# Reading a minibinder interface on a TerB family protein

An aspartate in a short, highly charged loop marks one edge of the site on this target, a TerB family tellurite resistance protein from Bradymonadaceae. The rest is mostly helical, and the binder is a 70-residue miniprotein that meets it with two helices. Structures and outcomes alike come from computer prediction, not from an assay.

Target sequence: MSIITALSNLFSGRSFSKISAEQEKAMIDALTYAMAVDREIAGDEQKELTSSLRHVKWEEEIPLESYVSESVARAKRISAQPGDAPDYLHQISERLGEDWLREETYYLAARIAASDRDIVSAEQLLLSNMVQAFELDNDTQARIADQLMRETDF

Starting binder: QERRLRRRFRRRWWARKRRKLEEELQRAEAEDGGGGDERRERRRRRIRVILFIFNRILANLEREEEEARQ

Predicted starting complex, target first:
């Protein structure tokens, strides 16, 4: 399953009508960072992410495409200076505000880490920093790992 | 007391889950023979991410048990 399909499933069928614009921005920031860690984000990947988010209610004055582009630029800067990652993710965690949304965001980041190559140390550090910043306990991490396993086709 | 026993039981339960998944990965790698389709490669990559998560859980539980003994 592609990252884009996973995002579409999250936004189209779940509690999307219950999240604020700031929570949506925080999710975008977390996911662009997960995509940017230790790899380059191609222009067509940005367009696919933006397209997946178009059925989302976007009430901000700047276009969604512009926010995604700015988020990607921030993610690339943080990836080049990984010592800044814990603070960046802590700010994202506060903006997400709710544990279920932190859990879903971590789940999607883990999907991104599995999507195109073997997980590398930069992606491992990202997931570790997210666990700490999002305050995910062992039971929550276990539920997310079980969800990933159930969704793996054999 | 009971909290210590529950913590040890949970850690052993997670260690068993990790071992089963490691065996699953070893089977998947042996069946592929070094080449495989994209679907099998995605499955192996996902299993490796899940193992990373299990390893973090076990490390946390081991650290908590050690701190409780101190």
């Amino acid at each position: 399953m592609s990252i884009i399909t996973a995002l579409s499933n999250l936004f189209s069928g779940r509690s999307f009508s219950k999240i604020s614009a700031e929570q949506e921005k925080a999710m975008i920031d977390a996911l662009t960072y997960a995509m940017a860690v230790d790899r380059e984000i191609a222009g067509d990947e940005q367009k696919e992410l933006t397209s997946s988010l178009r059925h989302v209610k976007w009430e901000e004055e700047i276009p969604l495409e512009s926010y995604v582009s700015e988020s990607v630029a921030r993610a690339k800067r943080i990836s080049a200076q990984p010592g800044d990652a814990p603070d960046y993710l802590h700010q994202i965690s506060e903006r997400l505000g709710e544990d279920w949304l932190r859990e879903e965001t971590y789940y999607l980041a883990a999907r991104i880490a599995a999507s195109d190559r073997d997980i590398v140390s930069a992606e491992q550090l990202l997931l570790s920093n997210m666990v700490q910043a999002f305050e995910l306990d062992n039971d929550t991490q276990a539920r997310i790992a079980d969800q990933l396993m159930r969704e793996t086709d054999f | 007391q009971e909290r210590r026993l529950r913590r040890r039981f949970r850690r052993r339960w997670w260690a068993r889950k990790r071992r089963k998944l490691e065996e699953e990965l070893q089977r998947a790698e042996a069946e592929d023979g070094g080449g495989g389709d994209e679907r099998r490669e995605r499955r192996r990559r996902r299993i490796r991410v899940i193992l990373f998560i299990f390893n973090r859980i076990l490390a946390n539980l081991e650290r908590e048990e050690e701190e409780a003994r101190q």

Every mutation is in the binder. Each mutant is made from and compared with the reference, the best design so far.

## Arg45→Tyr + Phe52→Thr + Phe54→Tyr

Is this combination predicted to be favourable or unfavourable for binding? Unfavourable. In the reference, Arg45 hydrogen-bonds to the backbone of target Ala114 and Ser115, Phe52 lies against target Gln124 and Leu127, and Phe54 covers target Ala145 and Met149. The mutant has no reliably placed complex, and the loss cannot be assigned to one mutation.

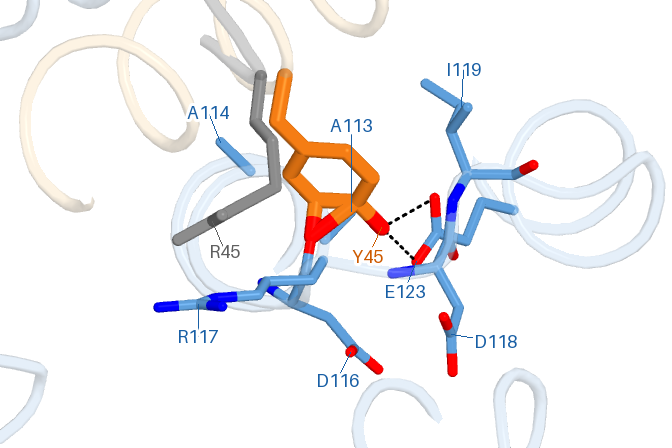
Arg45→Tyr near target Asp116, Arg117 and Asp118, with the old side chain gray, the new one orange and target residues blue. Only one of the repeated predictions is pictured each time, with dashes for its possible hydrogen bonds; the text follows the consensus of the predictions, so the two can differ.

## Arg45→Trp

What is the expected binding outcome relative to the reference? Likely much impaired, with no dependable model of the complex. Besides its backbone hydrogen bonds, Arg45 in the second helix stretches along the target's Asp116, Arg117 and Asp118 loop. A rigid, uncharged ring probably cannot match a flexible, positive side chain on this acidic surface.

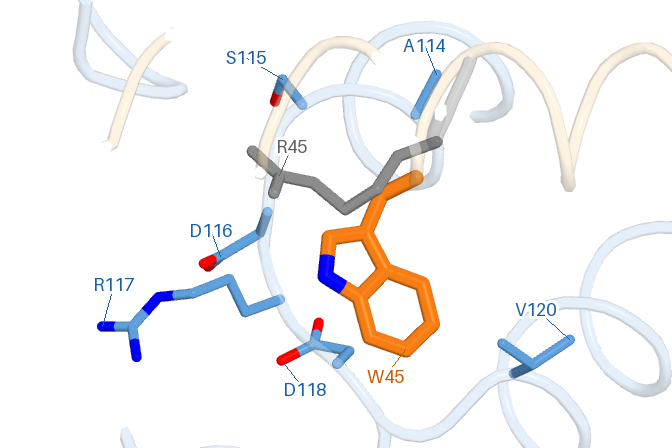
Arg45→Trp beside target Ala114, Ser115 and Asp116 to Asp118.

## Lys17→Tyr + Ile50→Tyr + Asn60→Val

Any predicted binding penalty from these three? Yes, a large one, and the binder's placement becomes uncertain. Lys17 gives up a salt bridge to target Asp146, and Asn60 a hydrogen bond to target Asn138. Ile50, which packs against target Leu148 and Met149, becomes bulkier and more polar. Any of these could contribute.

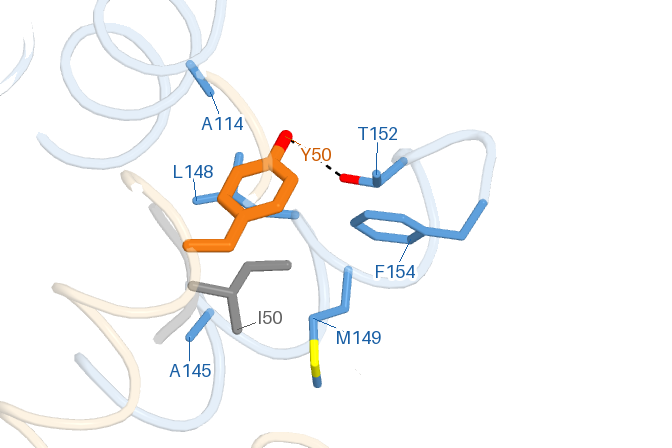
Ile50→Tyr near target Leu148, Met149 and Thr152.

## Phe52→Thr

Does the model find this favourable or unfavourable for binding? Neither; it looks neutral. Threonine keeps the contact with target Gln124 and trades Leu127 for Ile119. Binder Val49 also gains target Ala110, and binder Arg56 gains target Gln132. The ring therefore seems dispensable, and its removal alone does not explain the first mutant's loss.

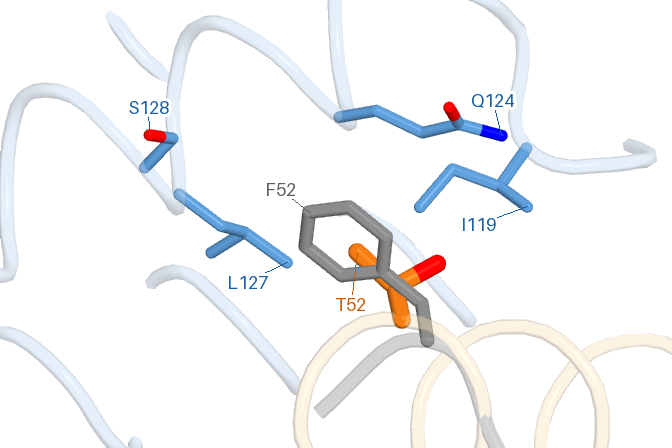
Phe52→Thr beside target Ile119, Gln124 and Leu127.

## Ile53→Val

How is binding expected to compare with the reference? Likely far weaker. Ile53 rests on target Gln141 and Ala145, and with valine no trustworthy arrangement emerges. Valine is just one carbon smaller, so the result suggests that reaching this target helix matters in the starting design.

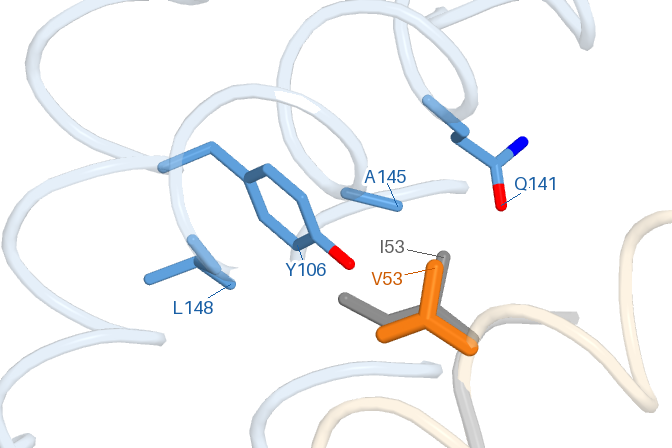
Ile53→Val facing target Gln141, Ala145 and Leu148.

## Arg48→Trp

Is there a computed binding penalty here? Yes, a penalty. Arg48 forms a salt bridge with Asp118 in the target's loop. Tryptophan has no charge to offer the carboxylate, which may be why the complex can no longer be modelled with confidence.

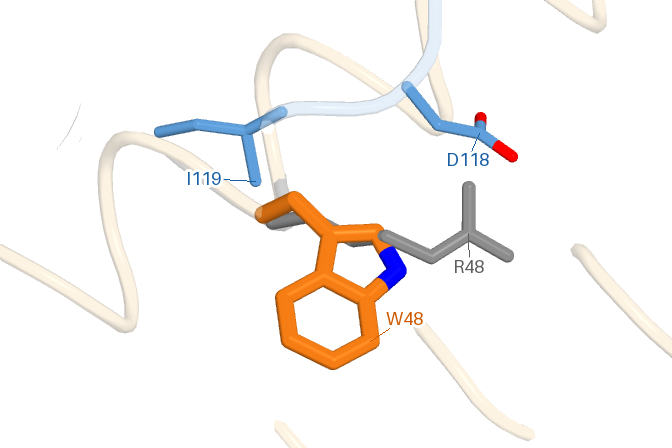
Arg48→Trp beside target Asp118 and Ile119.

## Arg48→Lys + Ile53→Ser + Arg56→His

Is this set predicted to help or hinder binding? It hinders, and leaves the binding geometry unresolved. Lysine retains the charge facing target Asp118, but serine removes nonpolar bulk from beside target Gln141 and Ala145. Histidine may be too short for Arg56's hydrogen bond to target Ser128. The earlier valine result makes position 53 a suspect, without isolating it here.

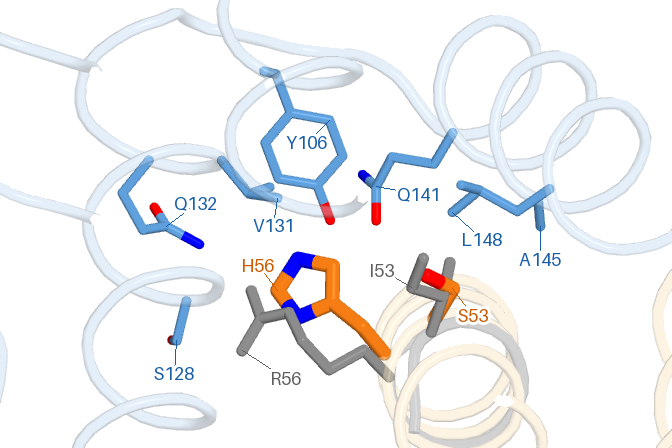
Arg56→His and Ile53→Ser near target Ser128, Gln132, Gln141 and Ala145.

## Arg39→Pro

What binding outcome is expected against the reference? Likely comparable. Neither residue makes a lasting contact with the target. Proline usually disrupts helices, but this position lies near the start of the second helix, where it is more easily accommodated.

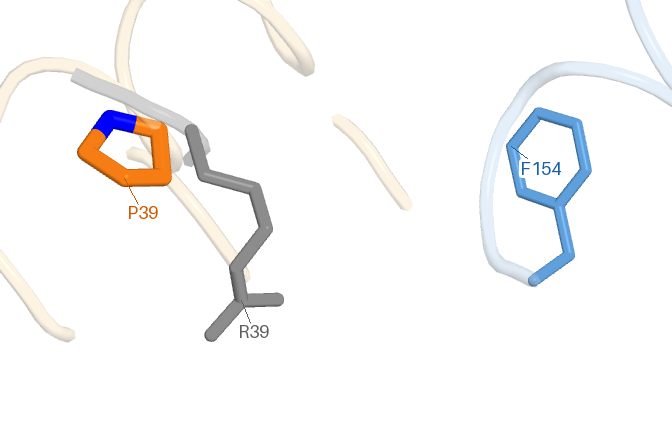
Arg39→Pro with target Phe154.

## Arg43→Asn + Arg45→Lys + Ile57→Asp

Do these carry a predicted binding penalty? Yes, a heavy one, with no credible complex to inspect. In the reference, Arg43 leans on target Thr152 and Phe154, Arg45 grips the loop, and Ile57 packs against target Asn138, Gln141 and Ala142. Lysine has fewer hydrogen-bond donors than arginine, and aspartate puts charge into a packing position. Their separate effects are unknown.

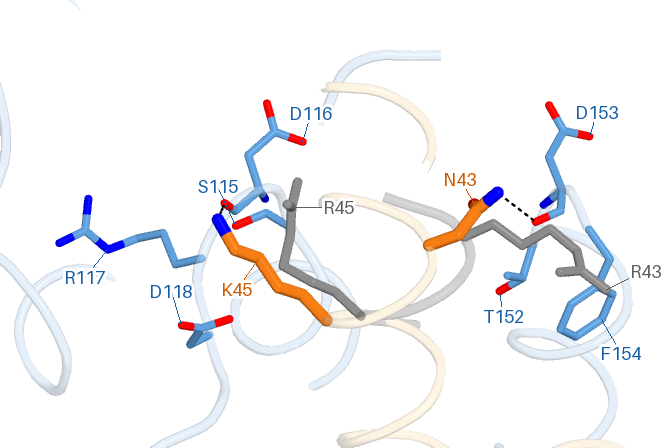
Arg45→Lys and Arg43→Asn near target Asp116 to Asp118, Thr152 and Phe154.

## Arg48→Tyr

Is tyrosine here computed to be favourable or unfavourable for binding? Unfavourable, and the model cannot settle on a placement. Tyrosine can donate a hydrogen bond but cannot reproduce the salt bridge to target Asp118. Together with the tryptophan result, this suggests that position 48 needs its positive charge.

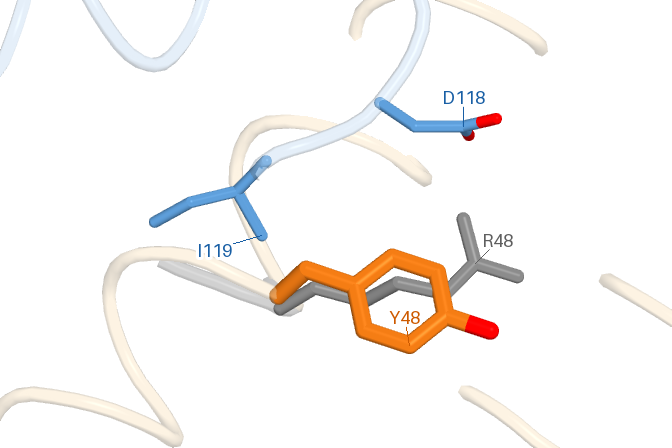
Arg48→Tyr beside target Asp118 and Ile119.

## Arg46→Met

What is expected of binding relative to the reference? Likely much improved, so this mutant becomes the reference. Arg46 packs against target Leu148 and Thr152 and hydrogen-bonds to the backbone of Glu151, but its charge sits close to the target's own Arg111.

Methionine gives up the hydrogen bond, keeps the packing, and adds packing against Arg111 and Ala114. Binder Arg45 also settles onto Ala114, while binder Ile53 loses Ala145. The gain plausibly comes from removing repulsion while keeping a long, flexible side chain in the space.

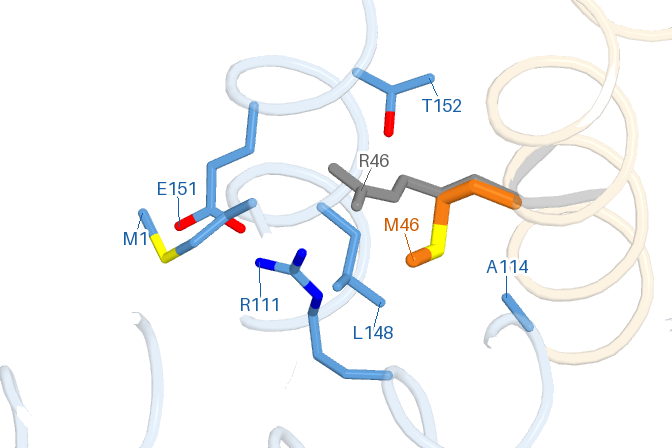
Arg46→Met among target Arg111, Ala114, Leu148 and Thr152.

## Val49→Thr

Any modelled binding penalty from this swap? Yes, a severe one. Val49 nestles among target Ala110, Ala113, Ala114 and Ile119. Threonine holds only Ile119, and binder Arg45 loses its packing on Ala114. The two side chains are nearly the same shape, so the likely problem is a hydroxyl in a nonpolar patch.

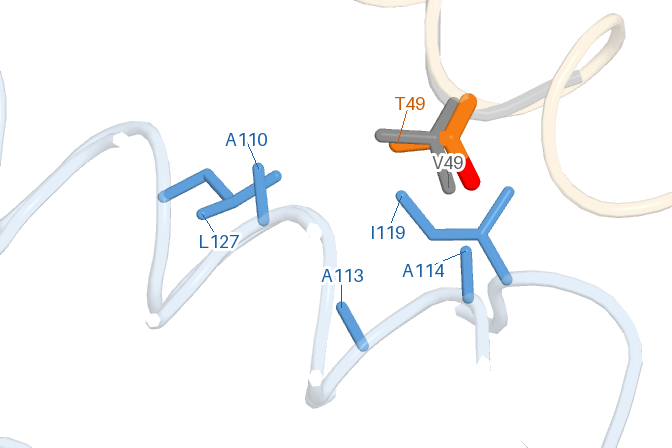
Val49→Thr among target Ala110, Ala113, Ala114 and Ile119.

## Phe54→Leu

Does the prediction count this as favourable or unfavourable for binding? Favourable, and it is carried forward. Phe54 covers target Ala145 and Met149, whereas leucine only grazes Ala145. Binder Lys17 and Leu21 now pack on Met149, and binder Ile57 gains a backbone hydrogen bond to target Asn138. Removing the ring may let neighbouring residues sit closer.

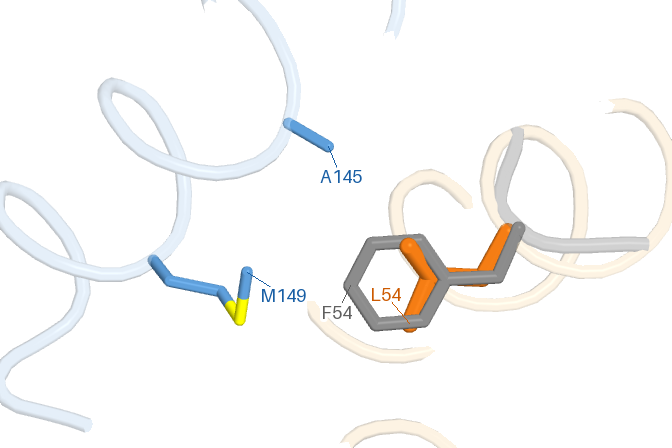
Phe54→Leu opposite target Ala145 and Met149.

## Arg7→Phe

How should binding compare with the reference, by prediction? Likely comparable. Position 7, early in the first helix, has no persistent target contact with either side chain, so the ring has nothing to pack against.

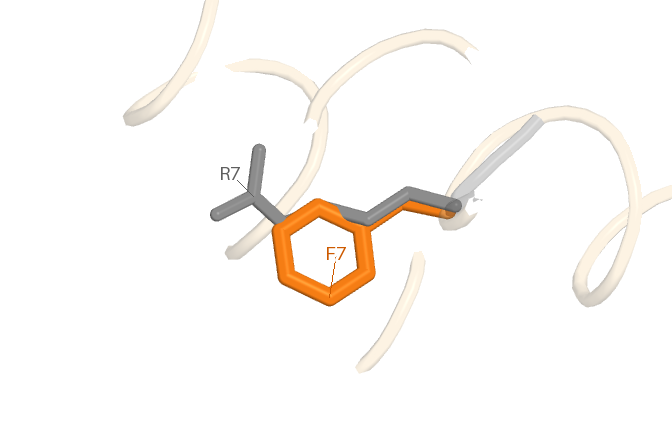
Arg7→Phe, with no target residue close enough to be drawn.

## Arg10→Lys + Arg48→Lys + Ile57→Leu

Any predicted binding penalty from this trio? None; it is a bonus, and all three enter the reference. Lys10 forms a salt bridge with target Asp139, which Arg10 only brushes in the preceding design. Lys48 preserves the bridge to target Asp118. Leu57 packs on target Asn138 and Ala142, giving up Gln141 and the backbone hydrogen bond.

Elsewhere, binder Trp14, Arg44 and Glu64 gain contacts with target Met149, Asp118 and Asn138, respectively. Binder Lys17 leaves Met149, and binder Asn60 stops packing on Asn138. No single mutation can take the credit.

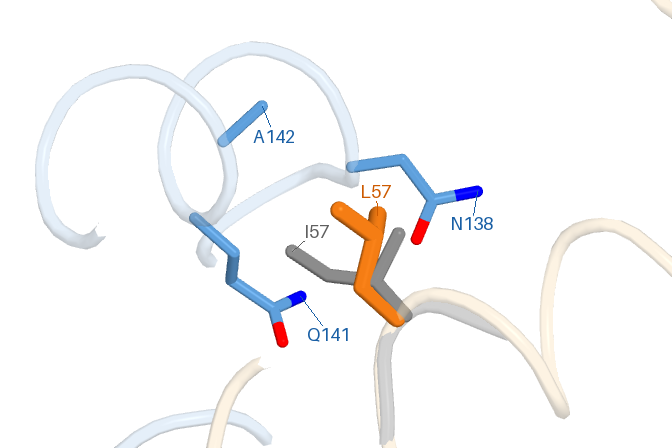
Ile57→Leu beside target Asn138, Gln141 and Ala142.

## Lys20→Gln

Is this predicted to be favourable or unfavourable for binding? Neither; it appears neutral. Both side chains lie against Phe154, the target's last residue. That contact probably depends on their carbon stems more than on charge.

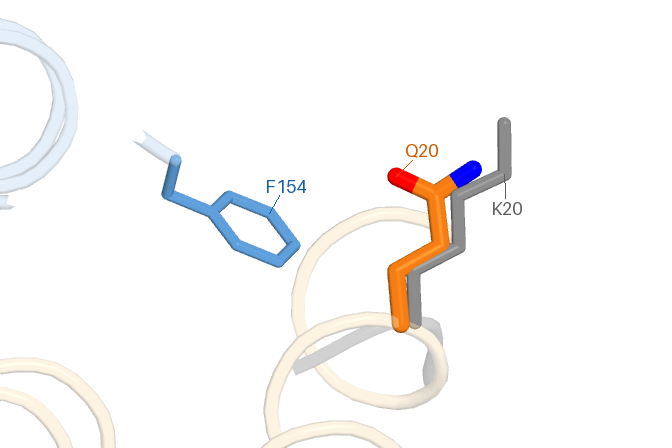
Lys20→Gln beside target Phe154.

## Lys17→Tyr

What is the expected effect on binding relative to the reference? Likely impaired. Lys17 now makes only a glancing contact with target Phe154, while tyrosine packs on target Met149. The contacts do not explain the decline, although losing a positive charge near target Asp146 may play a part.

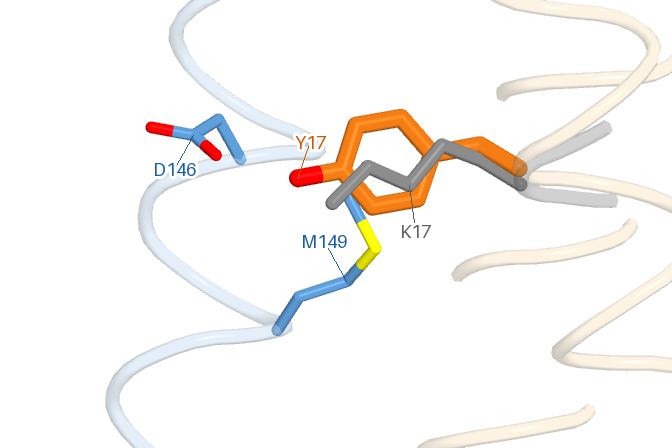
Lys17→Tyr near target Asp146 and Met149.

## Ile47→Ala

Does the model show a binding penalty? None, and no bonus either, so the reference stands. Ile47 scarcely reaches target Thr152, and alanine contacts target Phe154. Binder Lys17 regains its salt bridge to target Asp146, and binder Arg43 engages target Phe154 and the backbone of Asp153. These added contacts bring no net gain.

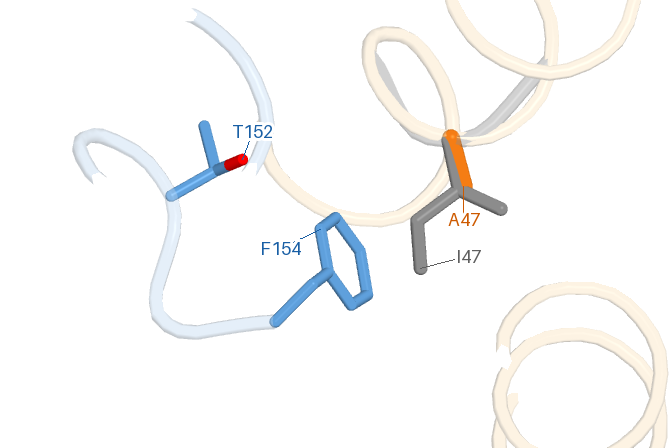
Ile47→Ala near target Thr152 and Phe154.

## The resulting design

The best design carries Arg10→Lys + Arg46→Met + Arg48→Lys + Phe54→Leu + Ile57→Leu. It is predicted to bind far better than the starting binder, through a confidently modelled interface.

Final binder: QERRLRRRFKRRWWARKRRKLEEELQRAEAEDGGGGDERRERRRRMIKVILFILNRLLANLEREEEEARQ

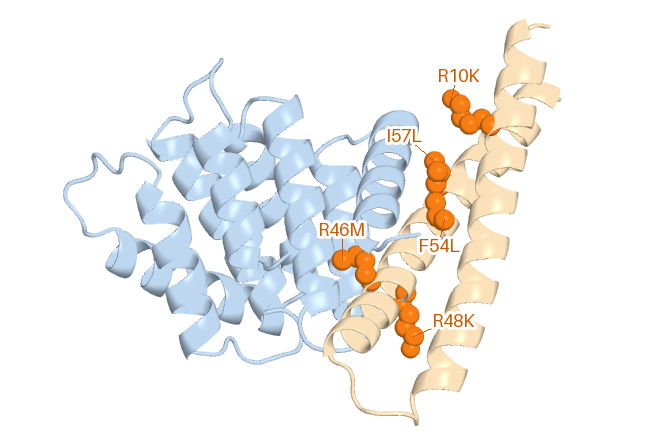
The final complex, with the target pale blue, the binder pale orange and side chains that differ from the start as orange spheres.

## What this target wants from a binder

The predictions favour a second helix with a nonpolar centre. Binder position 49 suits valine against the target's alanines and Ile119, and position 46 suits uncharged methionine beside target Arg111. Ile50 covers target Leu148 and Met149, though it is never tested alone. Leucine is preferred to phenylalanine at 54 and fits at 57. Ile53 is best retained, since shortening it is costly in the starting design, although it is not among the final design's clear contacts.

Around this centre, the models favour positive side chains facing target aspartates: arginine at 45 along the loop, lysine or arginine at 48 opposite Asp118, and Lys10 opposite Asp139. Binder Arg56, Asn60 and Glu64 add hydrogen bonds to target Ser128 or Asn138. Positions 7, 20, 39, 47 and 52 tolerate the substitutions tried.

The predictions argue against aromatic rings at 45 and 48, tyrosine at 17, a hydroxyl at 49, and a positive charge at 46 next to the target's Arg111.